# Binder variants against bacterial small ribosomal subunit protein bS6

Target, bS6: MASSYRAIVVLNPTLGDEGLTALTDSIKAKVESSATIDSLDVLGMKQLAYEIEDQRNGYYVQINFTAEGDFPSELERVLNITDGVLRYLVVRIGE

Starting minibinder: SPYFEGEKFNDPRLKELFVRYVREGGKREILEEMVREIRKLTPMSEAEAYESLREIIEEYYKNQ

Here is the predicted structure of the unmutated complex.
């Protein structure tokens, strides 16, 4: 049974333009490998409410995807150990 | 497993609030703090943040 999810991922600006694009593409590819991307929005640089790893800004990416089984938990695990990911939130959306 | 695995978020402030929310029996004030923290970290509206938290809380209790 498939459900709809939203991942919001905050990337470290120190990766630079090429690094941010590469990491975004890597996360996109991970999601595509086991799920269907419904939308992917690069929201861009945003000021953080507080400093994270000495950064005052983060690079925001939002991915809406449809997945079955335990893929959302796998994505969470991968994001948690991925260098360059400052914060993430993965939630189920819609009924 | 009664453990909360596959963490939905990695923000330490949200994690601490979630632990307190569970430990203190689901206090509304703590839920409201979690909503504010989600809105600091994401572009979610208040309504979206509440819905996301409801799903996370329900999933937590289903896995206990």
């Amino acid at each position: 049974m498939a459900s709809s999810y939203r991942a919001i991922v905050v990337l470290n600006p120190t990766l630079g333009d090429e690094g941010l694009t590469a990491l975004t593409d890597s996360i996109k590819a991970k999601v595509e490998s086991s799920a269907t991307i419904d939308s992917l929005d690069v929201l861009g640089m945003k000021q953080l409410a507080y400093e994270i790893e000495d950064q005052r800004n983060g690079y925001y990416v939002q991915i809406n995807f449809t997945a079955e089984g335990d893929f959302p938990s796998e994505l969470e695990r991968v994001l948690n150990i991925t260098d360059g990911v400052l914060r993430y939130l993965v939630v189920r959306i819609g009924e | 497993s009664p453990y909360f695995e596959g963490e939905k978020f990695n923000d330490p402030r949200l994690k601490e609030l979630f632990v307190r929310y569970v430990r203190e029996g689901g206090k509304r004030e703590i839920l409201e703090e979690m909503v504010r923290e989600i809105r600091k970290l994401t572009p979610m509206s208040e309504a979206e943040a509440y819905e996301s938290l409801r799903e996370i809380i329900e999933e937590y209790y289903k896995n206990q």

Binding was never measured, and all structures and outcomes described here are computational predictions.

## F9A/N10W/E55R

F9A/N10W/E55R lowered predicted affinity relative to the starting design, which remained the template. Originally, binder Phe9 rested against target Leu89, binder Asn10 hydrogen-bonded to the target backbone at Leu86 and Tyr88, and binder Glu55 formed a salt bridge with target Arg92. The variant could not be placed reliably, leaving its contacts unknown.

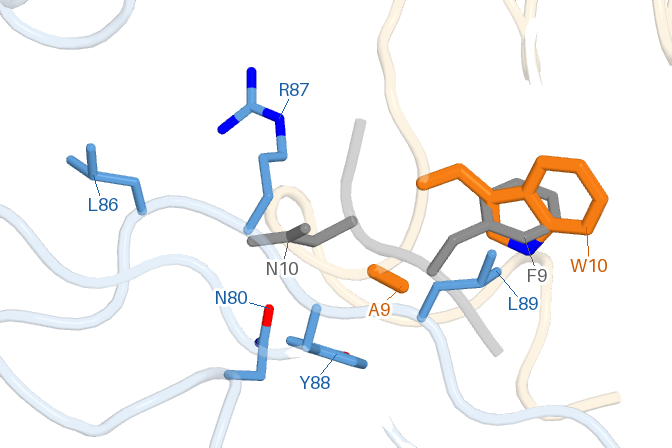
N10W and F9A near target Leu86, Arg87, Tyr88 and Leu89, with old side chains gray, new ones orange and target residues blue. Only one of the repeated predictions is pictured each time, with dashes for its possible hydrogen bonds; only those that persist from model to model count as bonds in the text.

## K8G/L41I/E55G

K8G/L41I/E55G was predicted to be helpful and became the template. Binder Gly8 kept the backbone pairing with target Val90 and exchanged lysine's salt bridge to target Glu76 for a backbone hydrogen bond. Binder Ile41 still bonded to target Tyr60, but binder positions 55 and 7 lost their links to target Arg92 and Tyr88, respectively. These contacts did not readily explain the gain.

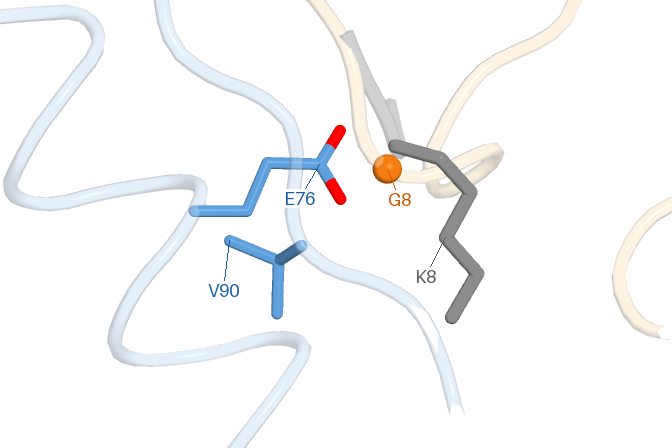
K8G beside target Glu76 and Val90.

## T42F

With T42F, predicted affinity was much higher, and the replacement was carried forward. Threonine in this binder loop had touched target Ile8 and Leu89; phenylalanine also reached Arg87 and Tyr88. Binder Ile38 and Ile41 gained contacts while Met44 withdrew. The ring probably covered the hydrophobic surface of the target's strands better than the small, polar threonine.

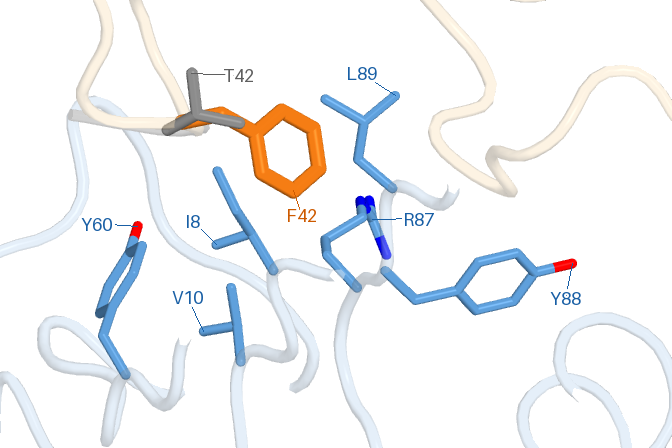
T42F with target Ile8, Arg87, Tyr88 and Leu89.

## E37R/E48D

E37R/E48D was expected to hurt and was dropped. Binder Arg37 hydrogen-bonded to target Tyr50, which glutamate had only grazed, but binder Arg13 and Ile38 lost packing contacts. Binder Asp48 lacked glutamate's salt bridge to target Arg6, plausibly because its side chain was too short.

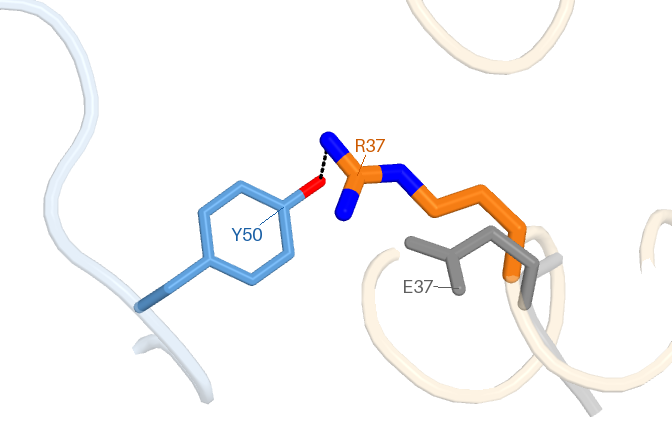
E37R beside target Tyr50.

## G8Y/E48Q

The G8Y/E48Q design was predicted to bind more weakly than the template. Binder Tyr8 stayed paired with target Val90 but lost the backbone hydrogen bond to target Glu76. Neutral Gln48 in the binder merely brushed target Arg6, ending the salt bridge. Either loss could have contributed.

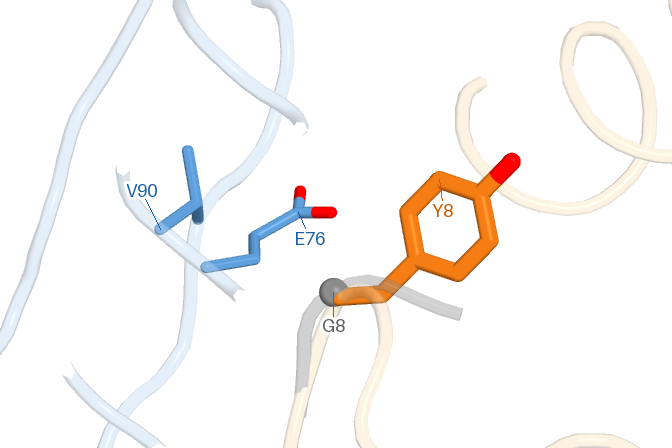
G8Y near target Glu76 and Val90.

## N10A

N10A sharply lowered predicted affinity. The binder's alanine still touched target Arg87 but had no side-chain amide to bond with the target backbone at Leu86 and Tyr88. The binder shifted, its Gly8 and Phe9 losing their contacts as its Pro2 and Tyr3 met target Glu76. Asn10 therefore appeared to anchor its loop.

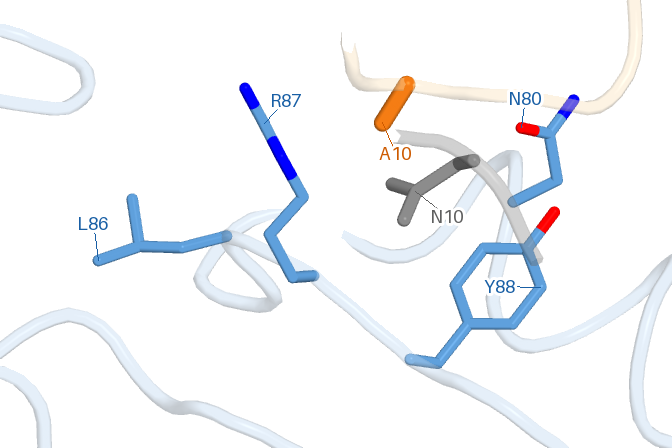
N10A with target Leu86, Arg87 and Tyr88.

## G6D/I41F

G6D/I41F was predicted to be harmful. Binder Phe41 spread across target Leu48, Ala49, Tyr50 and Ile52, but packing against target Arg87 disappeared at binder positions 11, 41 and 42. Binder Asp6 also put a negative charge near target Glu76, which glycine had scarcely touched. Repulsion or lost packing may have outweighed the new contacts.

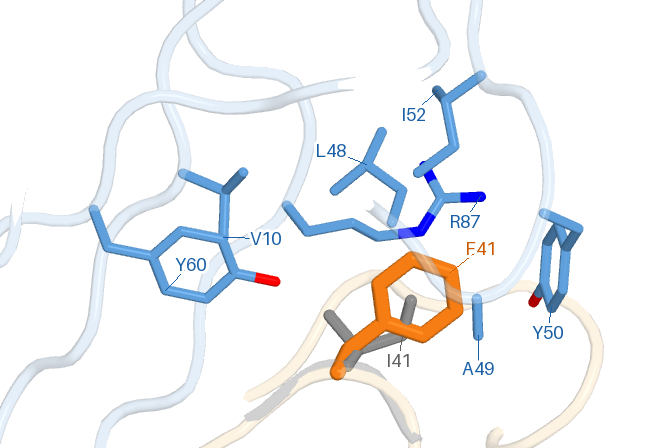
I41F among target Leu48, Ala49, Tyr50, Ile52 and Arg87.

## E7L/E51F

The E7L/E51F design was predicted to bind more tightly and became the template. In the binder's third helix, Glu51 had only skimmed target Gly94, whereas Phe51 lay against target Ile93. Binder position 7 remained marginal to target Glu76. The new hydrophobic contact was a plausible cause, as was less negative charge near Glu76, but neither replacement was tested alone.

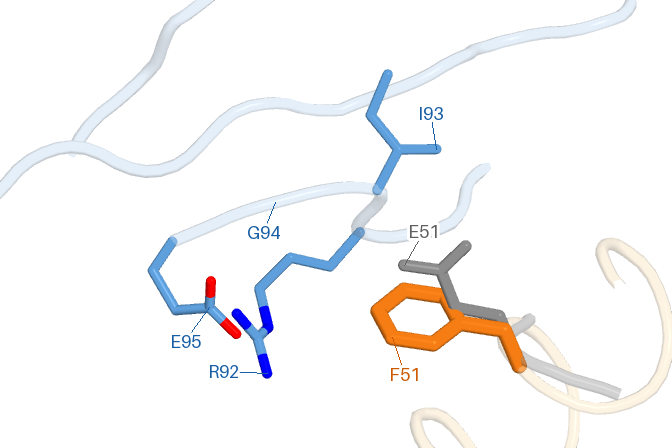
E51F near target Ile93 and Gly94.

## I41V/F42M

Predicted affinity was much lower for I41V/F42M, and the binder adopted a different pose. Its Val41 traded isoleucine's contacts for a backbone hydrogen bond to target Arg87. Binder Met42 reached target Ile8, Tyr88 and Leu89 and bonded to Tyr50, but no longer covered Arg87. The smaller pair may have filled this surface poorly.

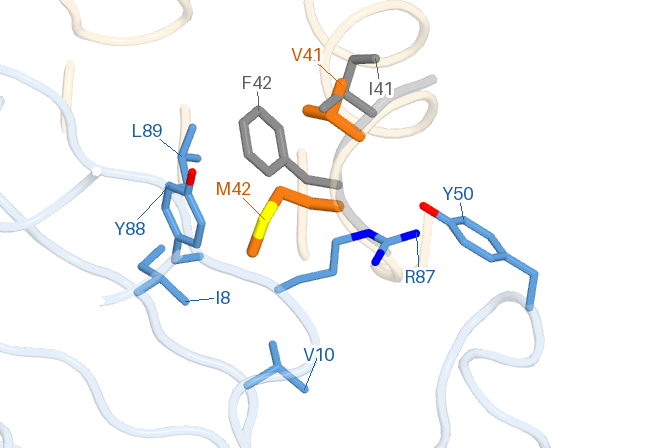
F42M and I41V near target Ile8, Tyr50, Arg87 and Leu89, with the old binder laid onto the new pose.

## L7V/R13A/I41P

L7V/R13A/I41P was expected to hurt considerably. Binder Val7 gained a backbone hydrogen bond to target Glu76, but binder positions 13 and 41 both stopped packing against target Tyr50. Binder Pro43 also left target Ile8, and the salt bridge to target Arg6 broke. Proline may have distorted the end of the binder's second helix, although its effect was not isolated.

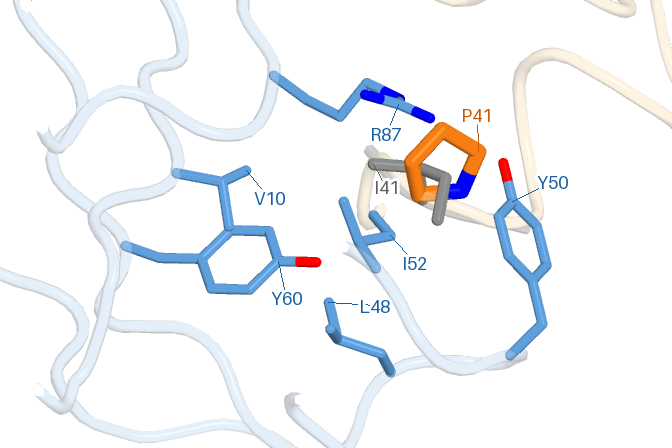
I41P with target Tyr50, Tyr60 and Arg87.

## G8P/R13I

G8P/R13I was predicted to be harmless but was not adopted. Binder Pro8 kept the pairing with target Val90 and leaned on target Glu76 instead of hydrogen-bonding to it. Binder Ile13 contacted target Tyr50 as arginine had, suggesting that this contact needed no positive charge.

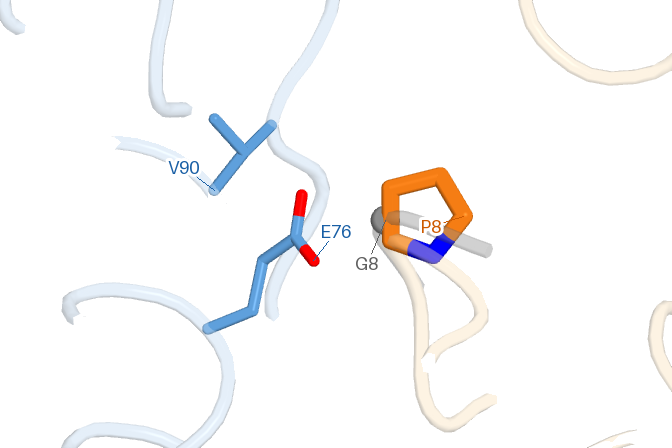
G8P beside target Glu76 and Val90.

## F42R/F51N

The F42R/F51N design was predicted to bind far more weakly and had no dependable placement. The replacements removed the binder rings that had covered target Ile8 and Leu89 at one site and Ile93 at the other. Polar side chains probably suited these surfaces poorly, and target Arg87 may have repelled binder Arg42.

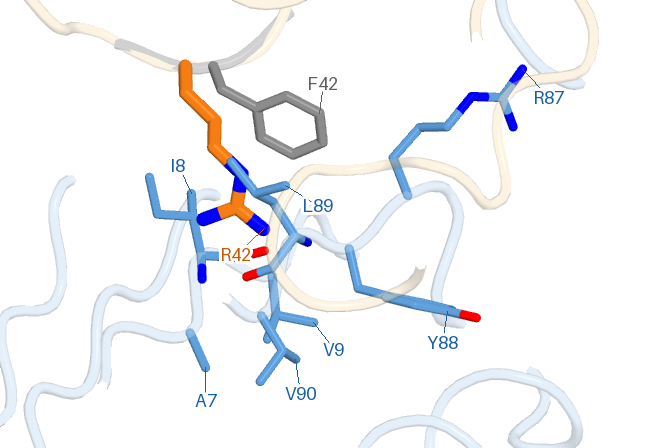
F42R near target Ile8, Arg87 and Leu89, with the variant laid onto the earlier design's pose.

## D11W

D11W was predicted to be very harmful. Like aspartate, the binder's tryptophan hydrogen-bonded to target Tyr50 and touched target Arg87, but it could not form the salt bridge. Despite new contacts elsewhere, binder Gly8 lost its backbone bonds and binder Asn10 released target Leu86. Both lost charge and added bulk may have unsettled the loop.

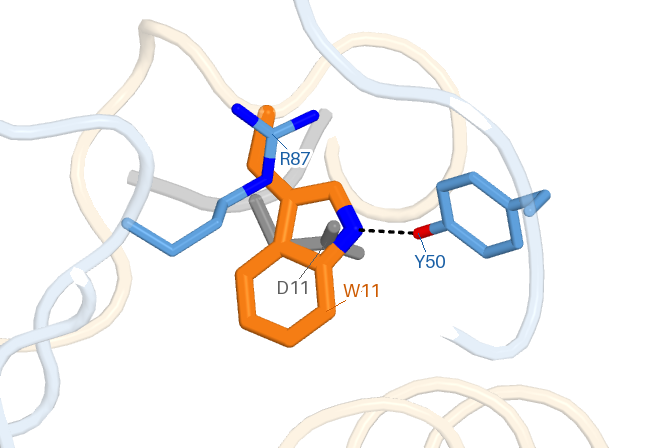
D11W with target Tyr50 and Arg87.

## N10F

N10F gave a much lower predicted affinity. The hydrogen bonds to target Leu86 and Tyr88 gave way to a bond from the binder's backbone to target Arg87. As with alanine, the binder shifted and its Gly8 and Phe9 disengaged, suggesting that bulk could not substitute for the amide.

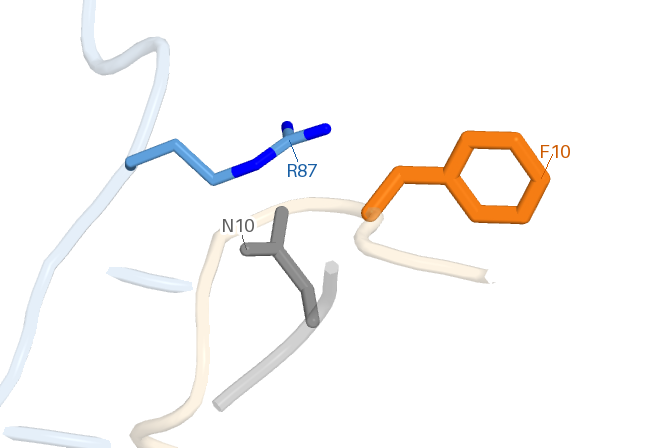
N10F beside target Arg87, with the old binder laid onto the new pose.

## F51Y

F51Y left predicted affinity about the same, and the template kept phenylalanine. Either binder ring sat against target Ile93, so the added hydroxyl appeared to matter little.

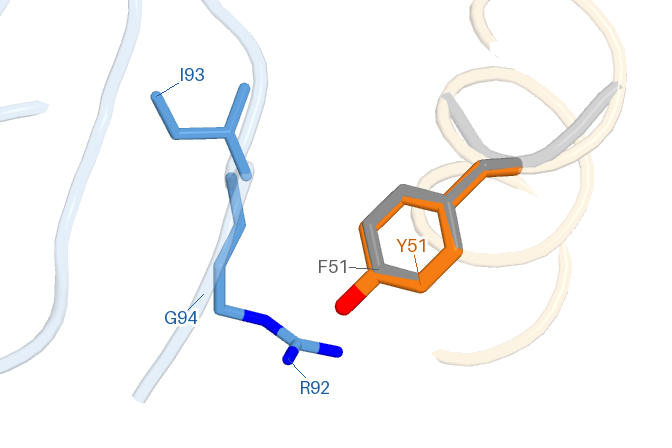
F51Y near target Arg92, Ile93 and Gly94.

## D11P

D11P was expected to hurt greatly, and the binder's position became uncertain. Proline removed the carboxylate that had engaged target Tyr50 and Arg87 and may also have constrained the loop. Together with D11W, this pointed to a need for a small, acidic residue.

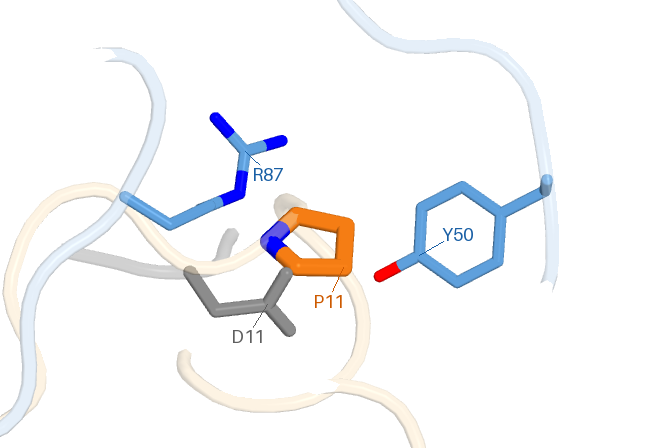
D11P near target Tyr50 and Arg87, with the variant laid onto the earlier design's pose.

## L7K/G8F

For L7K/G8F, predicted affinity fell steeply, and no trustworthy pose emerged. In the template, binder Leu7 had hardly engaged the target, while binder Gly8 bonded to target Glu76 and Val90. A ring at position 8 may have crowded the loop, consistent with G8Y/E48Q, but the lysine could also have contributed.

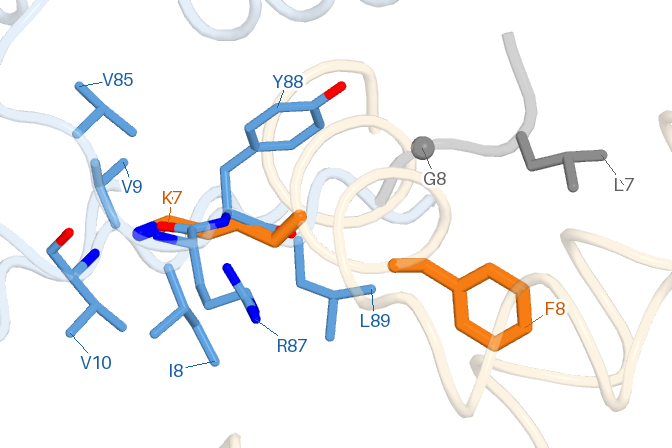
G8F and L7K with target Ile8, Arg87, Tyr88 and Leu89, the variant laid onto the earlier design's pose.

## G8P

G8P alone was predicted to be harmless, and glycine was retained. Binder Pro8 again preserved the pairing with target Val90 and replaced the hydrogen bond to target Glu76 with packing, although binder Ile56 left target Val91. Glycine's flexibility thus seemed dispensable.

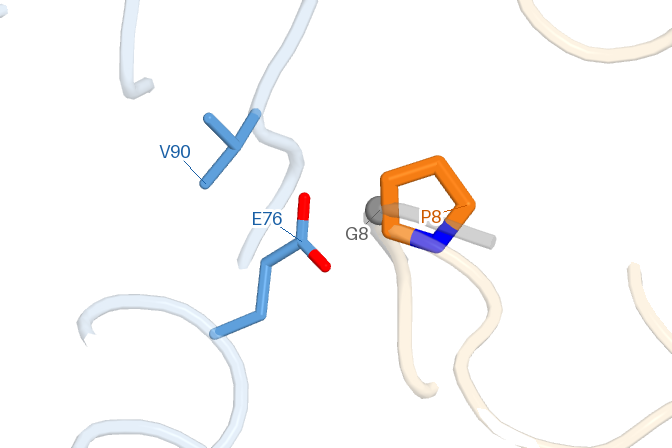
G8P with target Glu76 and Val90.

## L7R/N10W/E37L

The L7R/N10W/E37L design was predicted to bind much more weakly. Binder positions 7 and 37 stayed peripheral, while binder Trp10 lost asparagine's hydrogen bonds and only grazed target Arg87 and Tyr88. Binder Gly8 and Phe9 detached as they had with N10A and N10F, making N10W the likeliest cause.

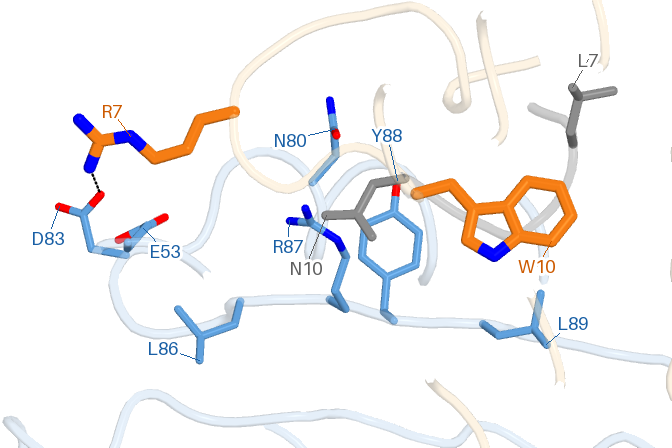
N10W and L7R near target Asn80, Leu86, Arg87 and Tyr88.

## E7L/K8G/L41I/T42F/E51F/E55G

The best design combined K8G/L41I/E55G, T42F and E7L/E51F. Its interface was modelled with confidence, and its predicted affinity was much higher than that of the starting design.

Final sequence: SPYFEGLGFNDPRLKELFVRYVREGGKREILEEMVREIRKIFPMSEAEAYFSLRGIIEEYYKNQ

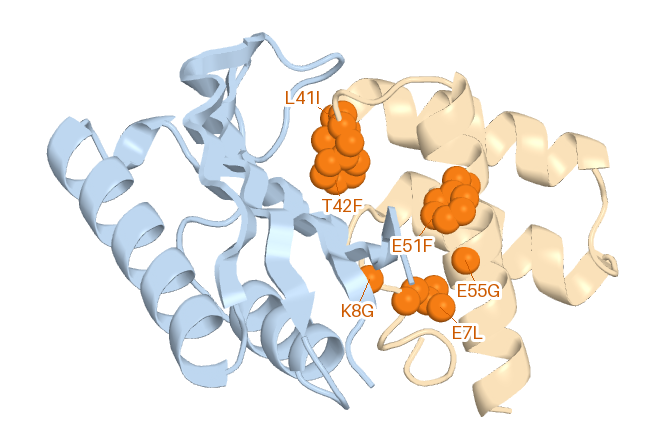
The whole final complex, with the target pale blue, the binder pale orange and side chains that differ from the start as orange spheres.

## What the predictions favored

The predictions favored a polar binder loop paired with hydrophobic cover for the target's strands. In that loop, Asn10 supplied an amide for the target backbone at Leu86 and Tyr88, and Asp11 a carboxylate for target Tyr50 and Arg87. Binder position 8 accepted compact glycine or proline, with its backbone paired to target Val90.

The clearest gain came from phenylalanine at binder position 42, over target Ile8 and Leu89, alongside binder Ile41 against target Tyr50 and Arg87. Phenylalanine or tyrosine at binder position 51 suited target Ile93. Binder Glu48, opposite target Arg6, also seemed worth keeping, although it was only replaced in combination.

The predictions argued most directly against replacing binder Asn10 or Asp11. Less certainly, combined replacements disfavored binders with an aromatic residue at position 8, an acid at 6, valine, proline or phenylalanine at 41, or methionine or arginine at 42.